The target was an exonuclease domain-containing protein from Azospirillaceae, possibly represented here by a single domain.

Target sequence: MDVEQVMGKAQIISVRLPAGSVGPAAGRWVAMDIEMTGFRPVEGRSIIEVSAVAVSPSGAGGYVREACSWRINPRCPLNPIAIGVHGVRAEELADCPDFADVAGDILAFIGSDPLVFHGAAGDVALLNQELAVAGLPPLANPVVCTEKLARRRWPAERSRLPLVAERVGGTARTRHKRRRQQDGSVSVTGDYQHKSRADAEMTADIWLALGGAGGALA

Starting sequence of the 94-residue minibinder: MSEEEIEKVEKMVEEIAKKLKEELEKRATPESKPVRLEIFAEQDSNGNVLLKVRFYHNGRLRQERTINLTESKLSVDEVVEQLVKAGIRLGSRL

In silico complex, binder last:
């Protein structure tokens, strides 16, 4: 398991962010993953965490990643088996917003860009069910499924996300370091409590390895 | 990585933070939303230098941007321009 090494002290600044129009970046696509209660949806609700990792060309031959995560109170029970997988306990969700409260932010983050999932059909269906409960239209974005692509590329191999991510030589996505500031604040790198963030990053790694193009590969 | 290389990266992070603050404050309006940024560099297992910028609003992490400085070969000004755009996109969602 690889460990990222923090280089020097962090800079902390306070700024005011203006609003404005910044057109969509050419070649931007968004890797996504969700975590669920582990039960069938209750009144269309099942999602407890969404992570999105937007990837765009840097203009100089590399890529820039931009990540956002949302925790969601589904207002229904969590399956204890699912808690063992994603590590999110019900009390951590008690003060989180409903999906409807964050849906607009999620939609604004992903825009109309291609979406990339490992196992797209299930995740898209659940997202669309939550959008419908929120009174919003279903996703119209193009969708790429890295699991389907992995099955085509390696038909004799298993296509589970961590296996495919390892196969393509992706960066480790399971452990990160904390960084303390001189003023006593703590920044947290990585997603110790955000399994969907680690999975979305691995999904992005897989898509970059398999061709990194939004659009036609569905 | 040598102590000299770490010092160069740390100074670059300081310069990015200073310029980013200046550029965002020039664009700020009464409607602009307050955000705390944490800006730092990490080295991954392959030796790449990654710039990470975390945007916090009301104490919640709202966005993290990662730029691979080793691969991108962007200048400080180009990095700042990209971060200003990221800030404007977040500001429009807040």
């Amino acid at each position: 398991m690889d460990v990222e090494q923090v280089m020097g002290k962090a800079q902390i600044i306070s700024v005011r962010l203006p609003a404005g129009s910044v057109g969509p970046a050419a070649g931007r696509w968004v890797a996504m993953d969700i975590e669920m209660t582990g039960f069938r949806p209750v009144e269309g609700r099942s999602i407890i965490e969404v992570s999105a990792v937007a990837v765009s060309p840097s203009g100089a031959g590399g890529y820039v990643r931009e990540a956002c995560s949302w925790r969601i109170n589904p207002r229904c029970p969590l399956n204890p088996i699912a808690i063992g997988v994603h590590g999110v306990r019900a009390e951590e969700l008690a003060d989180c917003p409903d999906f409807a409260d964050v849906a607009g932010d999620i939609l604004a983050f992903i825009g109309s860009d291609p979406l990339v999932f490992h196992g797209a059909a299930g995740d898209v269906a659940l997202l669309n069910q939550e959008l419908a409960v929120a009174g919003l239209p279903p996703l119209a974005n193009p969708v790429v499924c890295t699991e389907k692509l992995a099955r085509r590329r390696w038909p004799a191999e298993r296509s589970r996300l961590p296996l495919v991510a390892e196969r393509v030589g992706g960066t480790a996505r399971t452990r990160h370091k904390r960084r303390r500031q001189q003023d006593g604040s703590v920044s947290v790198t990585g997603d110790y409590q955000h399994k969907s963030r680690a999975d979305a990053e691995m999904t992005a790694d897989i898509w970059l390895a398999l061709g990194g193009a939004g659009g036609a590969l569905a | 990585m040598s102590e000299e290389e770490i010092e160069k990266v740390e100074k670059m992070v300081e310069e990015i933070a200073k310029k980013l603050k200046e550029e965002l404050e020039k664009r700020a309006t009464p409607e602009s939303k307050p955000v705390r940024l944490e800006i730092f560099a990490e080295q991954d297992s392959n030796g790449n230098v990654l710039l990470k910028v975390r945007f916090y609003h009301n104490g919640r992490l709202r966005q993290e941007r990662t730029i691979n400085l080793t691969e991108s070969k962007l200048s400080v000004d180009e990095v700042v321009e990209q971060l200003v755009k990221a800030g404007i996109r977040l500001g429009s969602r807040l």

The site centred on two target segments, Gln5 to Gly23 and Pro57 to Trp70, which paired through their backbones with the binder's first and third strands, respectively. All structures and binding effects were computed rather than measured. Below, residues belong to the binder unless assigned to the target, and the parent sequence is the best design at that stage.

## Variant 1

Comparing Leu24→Gly, Ala41→Pro, Ser45→Ala and Arg54→Glu with the starting sequence gave the latter a large predicted advantage. In the first strand, Ala41 had formed a backbone hydrogen bond with target Met7; proline, lacking an amide hydrogen, merely rested against target Met7 and Gly8. In the first helix, Gly24 lost leucine's packing against target Val15 and Leu17. Either loss may have contributed.

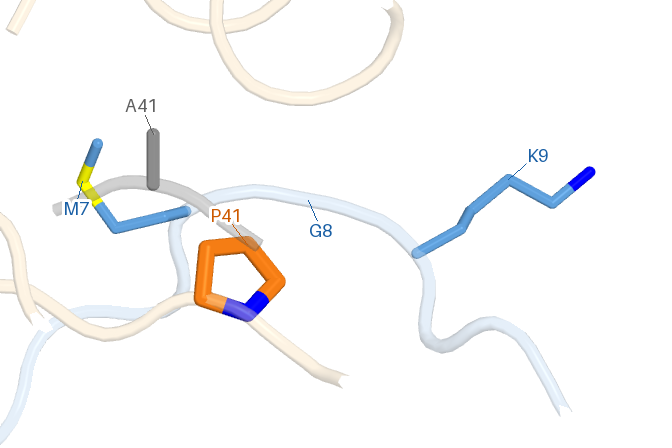
Ala41→Pro beside target Met7, Gly8 and Lys9, with the old side chain gray, the new one orange and target residues blue. These views use one predicted model apiece and draw its polar contacts as dashes; the text follows the consensus of the predictions, so the two can differ.

## Variant 2

Arg36→Trp, Leu37→Val, Ile39→Tyr and Leu74→Thr were introduced, and predicted binding declined steeply. In the parent's first strand, Arg36 lay against target Ile12, while Leu37 and Ile39 both packed against target Ile13. The variant could not be placed reliably, so disruption of this aliphatic patch was only a possible explanation.

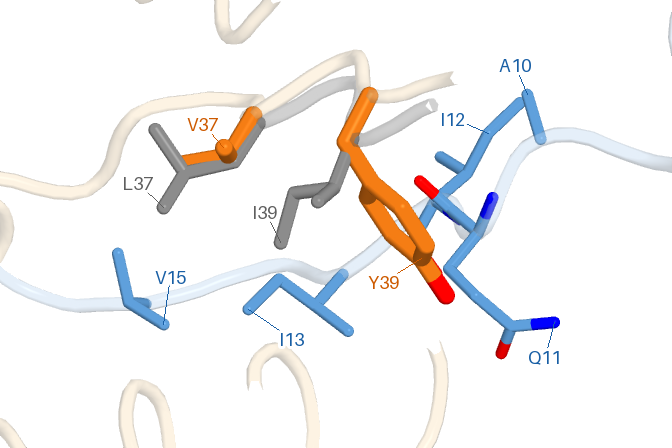
Ile39→Tyr and Leu37→Val, superimposed on the parent's pose, with target Ala10 to Ile13 and Val15.

## Variant 3

The Lys21→Thr, Arg27→Ile and Gly87→Tyr variant was predicted to be strongly affinity-lowering. In the first helix, Thr21 still touched target Val15 but lost lysine's hydrogen bond to the backbone of target Ser14, presumably for lack of reach. Ile27 stayed against target Pro18, and Tyr87 met target Leu17 while Leu24 lost that contact. Glu64 also lost its bonds to target Ala67 and Arg197.

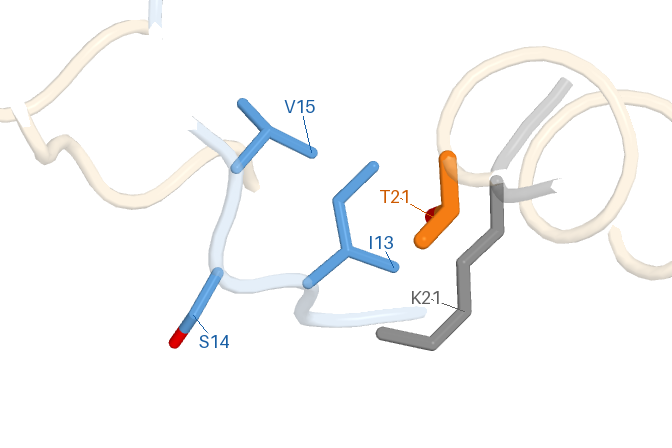
Lys21→Thr with target Ile13, Ser14 and Val15.

## Variant 4

Under Lys21→His, Ile39→Ala, Glu64→Ser and Asn68→Gln, the modelled interaction was heavily disfavoured. No dependable complex emerged. The substitutions removed side chains that had engaged target Ser14, Ile13 and Arg197, so polar and hydrophobic support may have been lost together.

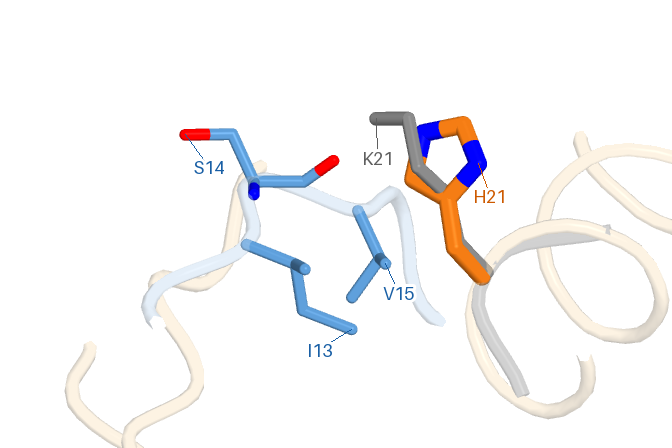
Lys21→His, overlaid on the parent's pose, near target Ile13 to Val15.

## Variant 5

Assessed with Glu38→Gln, Phe40→Val and Phe55→Tyr, the binder was predicted to fall far short of the parent sequence. Gln38 and Val40 both touched target Ala10, and Tyr55 only grazed target Leu17, as phenylalanine had. These local contacts explained little, although in the third strand Thr66 lost its backbone pairing with target Arg65.

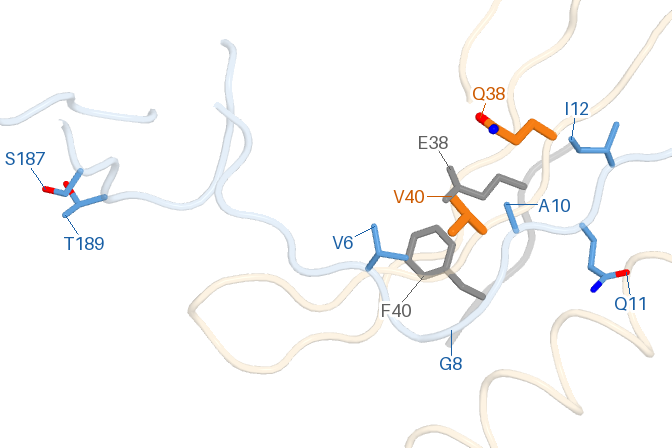
Glu38→Gln and Phe40→Val among target residues including Val6, Ala10 and Ile12.

## Variant 6

With Ala17→Leu, Ser45→Gln and Ile88→Trp in place, computed binding fell sharply. Ala17 in the first helix had faced target Gln11, and Ile88 in the second had faced target Gly20 and Val22. Larger side chains might have crowded these spots, but the variant's position was too uncertain to tell.

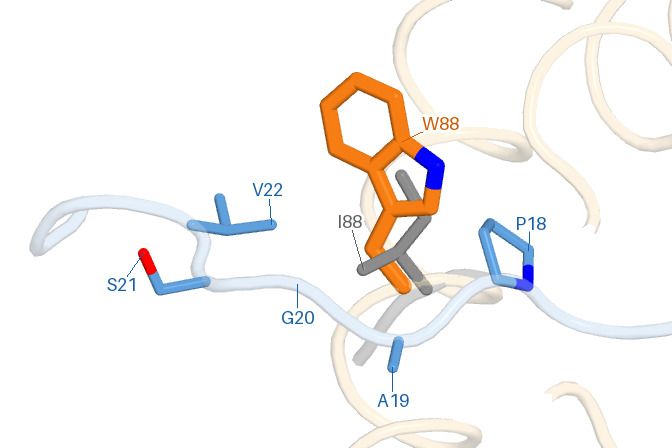
Ile88→Trp beside the target loop from Pro18 to Val22.

## Variant 7

Setting Phe55→Ala against the parent sequence gave the predicted advantage to the variant, which became the new parent. The second-strand phenylalanine had only brushed target Leu17, and alanine made no persistent target contact. Contacts therefore did not explain the gain; removing the ring may have eased packing nearby.

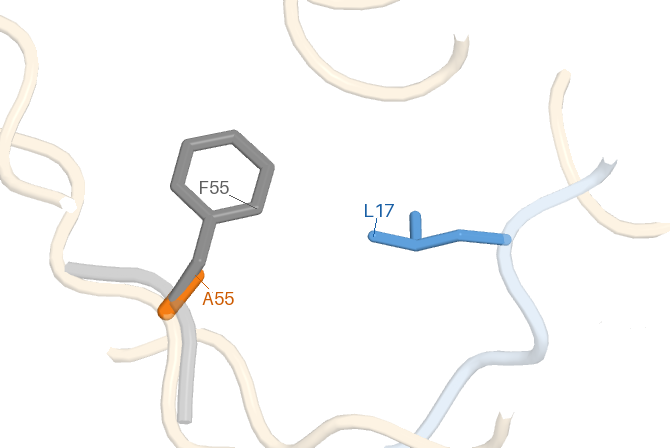
Phe55→Ala with target Leu17.

## Variant 8

Ala17→Thr, Ala86→Leu and Arg89→Ser were made together, and the computed outcome was a large decline. Thr17 added contact with target Ile13, and Leu86 settled against target Glu66. However, the short, neutral Ser89 in the second helix lost arginine's salt bridge to that glutamate, and the bonds from Lys21 to target Ser14 and from Glu64 to target Ala67 disappeared.

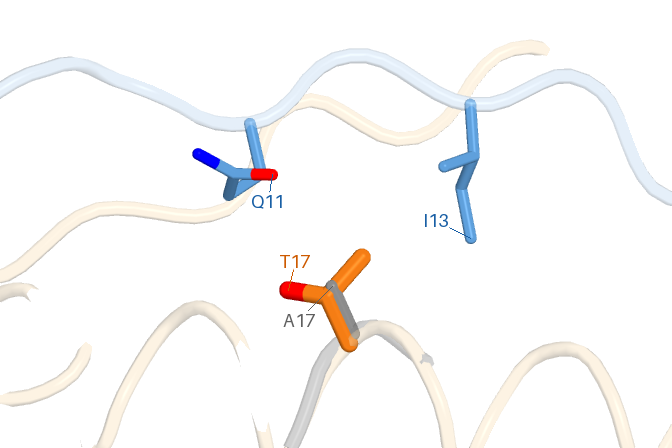
Ala17→Thr near target Gln11 and Ile13, with the parent superimposed on the new pose.

## Variant 9

The combination Glu10→Val, Val13→Leu, Lys52→Asn and Glu64→Phe was classed as greatly lowering predicted affinity. Phe64 could not keep glutamate's salt bridge to target Arg197, and its backbone paired with target Ser69 instead of Ala67, suggesting that the third strand had slipped. Val10 also gave up a hydrogen bond to the backbone of target Lys9.

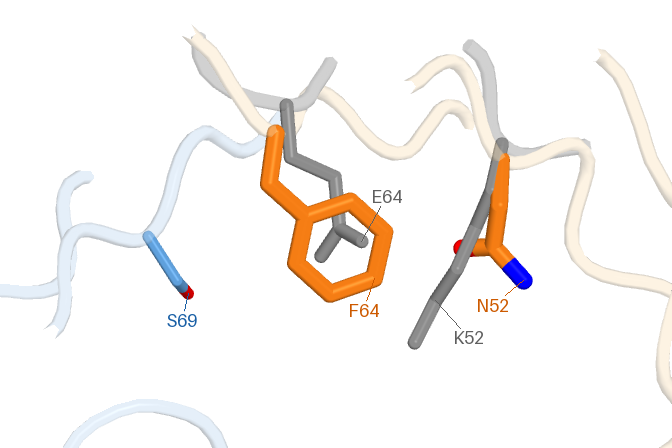
Glu64→Phe and Lys52→Asn with target Ser69, the parent overlaid on the new pose.

## Variant 10

Under Glu38→Asp, Lys85→Arg and Leu90→Ile, association was predicted to be strongly disfavoured. Asp38 remained peripheral, Ile90 kept the contact with target Leu17, and Arg85 stayed against target Val22 while adding a hydrogen bond to the backbone of target Gly23. The contacts did not account for so large an effect from such conservative substitutions.

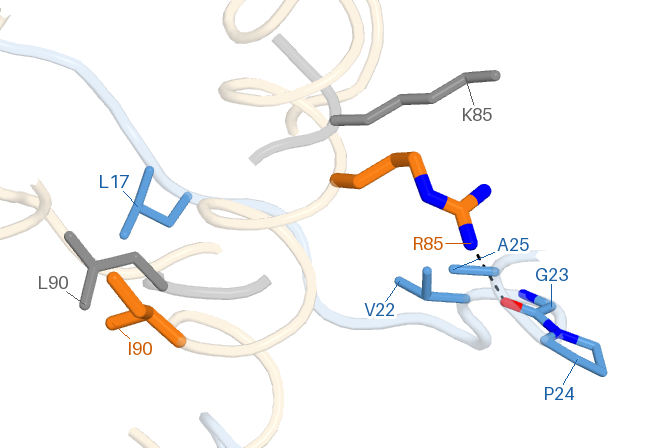
Lys85→Arg and Leu90→Ile with target Leu17 and Val22 to Ala25.

## Variant 11

When Ser32→Gly, Gln43→Glu, Ser45→Trp and Ile88→Glu were assessed, the modelled binder greatly underperformed the parent. The original residues had met target Arg16, Gln5 and Met7, Val3, and Gly20 and Val22, respectively. No trustworthy arrangement was obtained, although placing a charge at position 88, beside a nonpolar target valine, may have been costly.

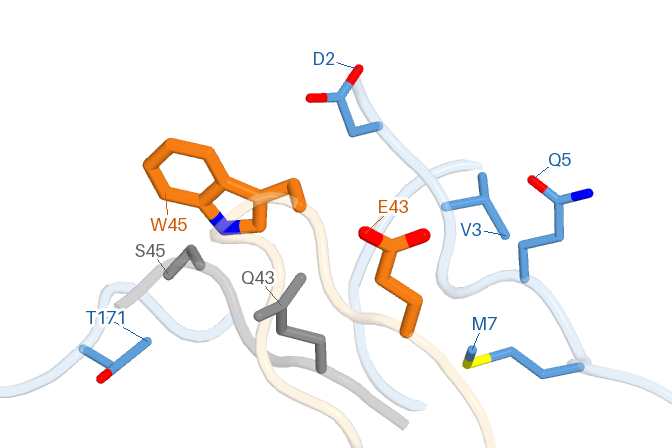
Gln43→Glu and Ser45→Trp with target Asp2, Val3, Gln5, Met7 and Thr171.

## Variant 12

With Glu10→Asn, Leu24→Met and Gln63→Ser in place, predicted binding rose, and all three were carried forward. Met24 kept target Val15 and exchanged target Leu17 for Pro18, plausibly because its flexible, nonpolar chain suited that surface. Asn10 and Ser63 touched the target less than their predecessors, while Asp44 and Ser45 gained contacts with target Thr171 and Ala172. No single substitution could be credited.

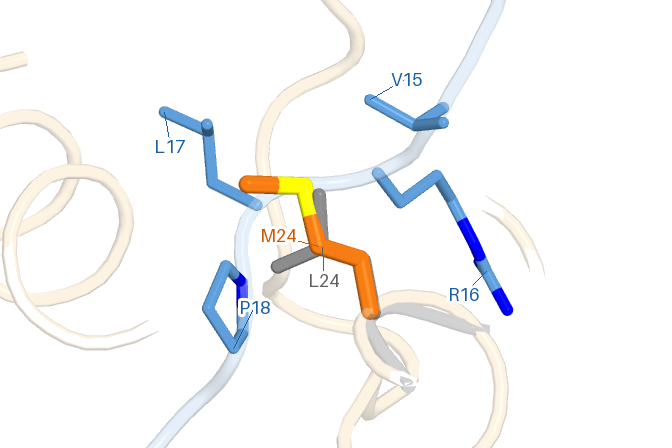
Leu24→Met alongside target Val15 to Pro18.

## Variant 13

Gln43→Glu versus the parent sequence was roughly a tie in predicted binding, and the parent was retained. This first-strand position traded a backbone hydrogen bond with target Gln5 for packing against target Met7. The neighbouring contacts with target Thr171 and Ala172 vanished, suggesting that they were not essential.

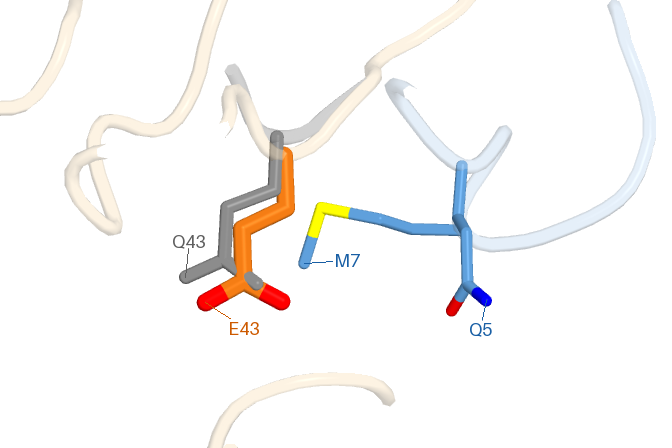
Gln43→Glu with target Gln5 and Met7.

## Variant 14

Leu74→Gly was introduced with essentially no change in computed binding, and it was not kept. The loop leucine had rested on target Ala60, which glycine scarcely reached, so this contact apparently contributed little.

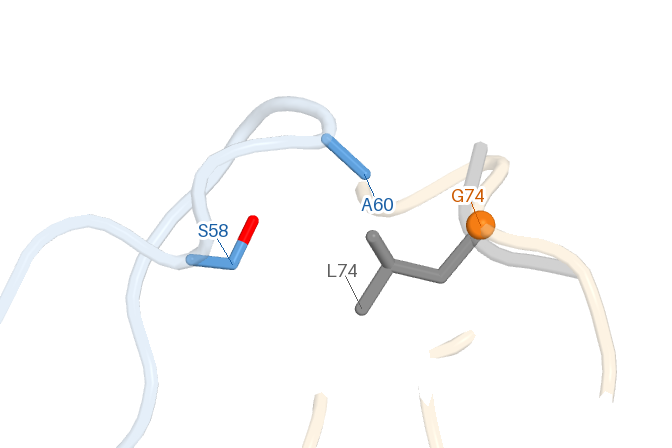
Leu74→Gly near target Ser58 and Ala60.

## Variant 15

The Arg27→Tyr, Arg65→Tyr, Val79→Ile and Gly87→Leu variant was predicted to be affinity-enhancing and became the parent. Tyr27 lost a backbone bond to target Ala19 but remained against target Pro18, and aromatic rings often pack well with proline. Tyr65 lay against target Glu66 in place of a salt bridge. Ile79 had no lasting target contact and Leu87 only skimmed target Leu17, so these two may have acted within the binder. The individual contributions were not separated.

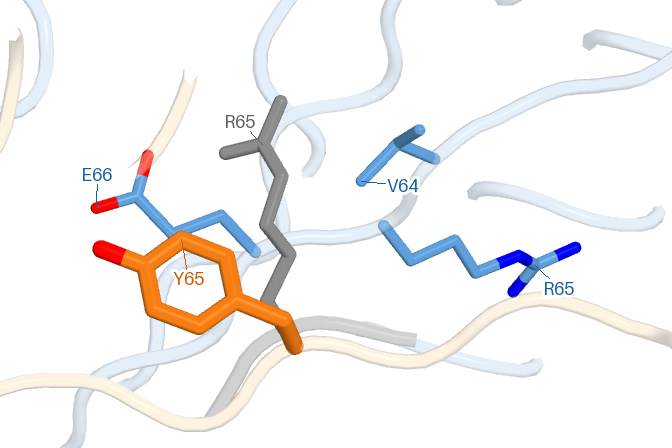
Binder Arg65→Tyr with target Val64, Arg65 and Glu66.

## Variant 16

Under Ala17→Leu, Asn46→Ser and Ser63→Gly, the predicted interaction was much less favourable. Leu17 reached target Ile13, but Lys21 lost its bond to target Ser14, as it had alongside Thr17, suggesting that extra bulk here displaced the helix. Gly63 also forfeited serine's hydrogen bond to target Glu66 and may have loosened the third strand.

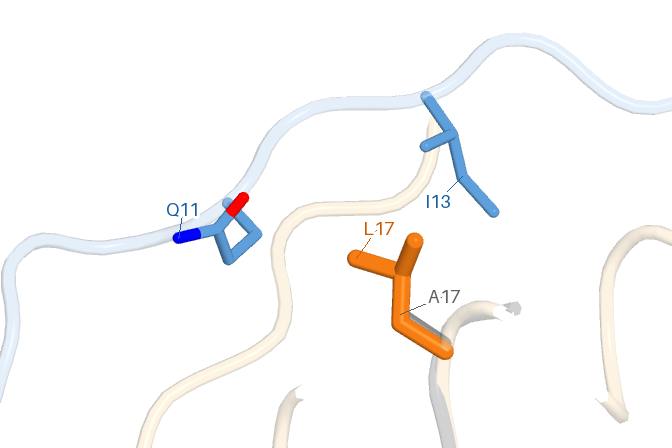
Ala17→Leu near target Gln11 and Ile13, with the parent laid over the new pose.

## The resulting design

Variant 15 was the best overall and was predicted to bind far better than the start, with a confidently modelled interface. It carried Glu10→Asn, Leu24→Met, Arg27→Tyr, Phe55→Ala, Gln63→Ser, Arg65→Tyr, Val79→Ile and Gly87→Leu.

Final sequence: MSEEEIEKVNKMVEEIAKKLKEEMEKYATPESKPVRLEIFAEQDSNGNVLLKVRAYHNGRLRSEYTINLTESKLSVDEIVEQLVKALIRLGSRL

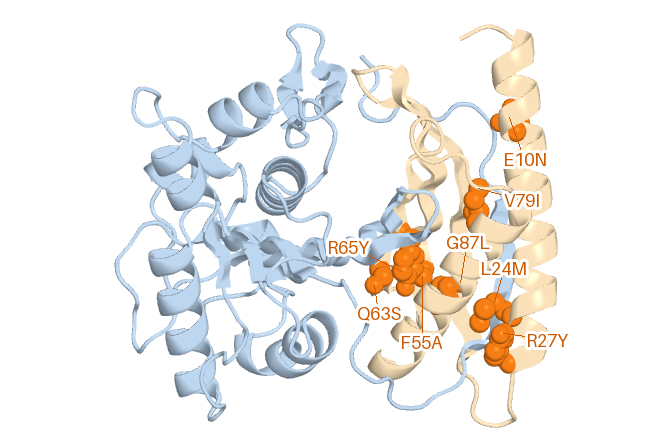
The final complex, with the target pale blue, the binder pale orange and side chains differing from the start as orange spheres.

The predictions favoured a binder that paired with both target segments, through the backbones of Lys33, Val35, Leu37, Ile39 and Ala41 along one and Glu64 and Thr66 along the other. Nonpolar side chains at 24, 35, 37, 39 and 90 covered target Ile13, Val15 and Leu17, with Tyr27 against target Pro18. Long, charged side chains supplied the polar anchors: Lys21 to target Ser14, Glu25 to target Arg16, Glu64 to target Arg197, Arg62 and Arg93 to target Asp105, and Arg89 to target Asp113. A small residue at 55 was the only gain shown in isolation, while Glu43 and Gly74 were tolerated.

The changes to avoid were inferred from combined substitutions and were therefore less certain. The predictions disfavoured variants that enlarged Ala17, replaced Lys21 or Glu64, put glycine at 24 or 63, or disturbed the first strand between 36 and 41, whether with proline or with resized side chains.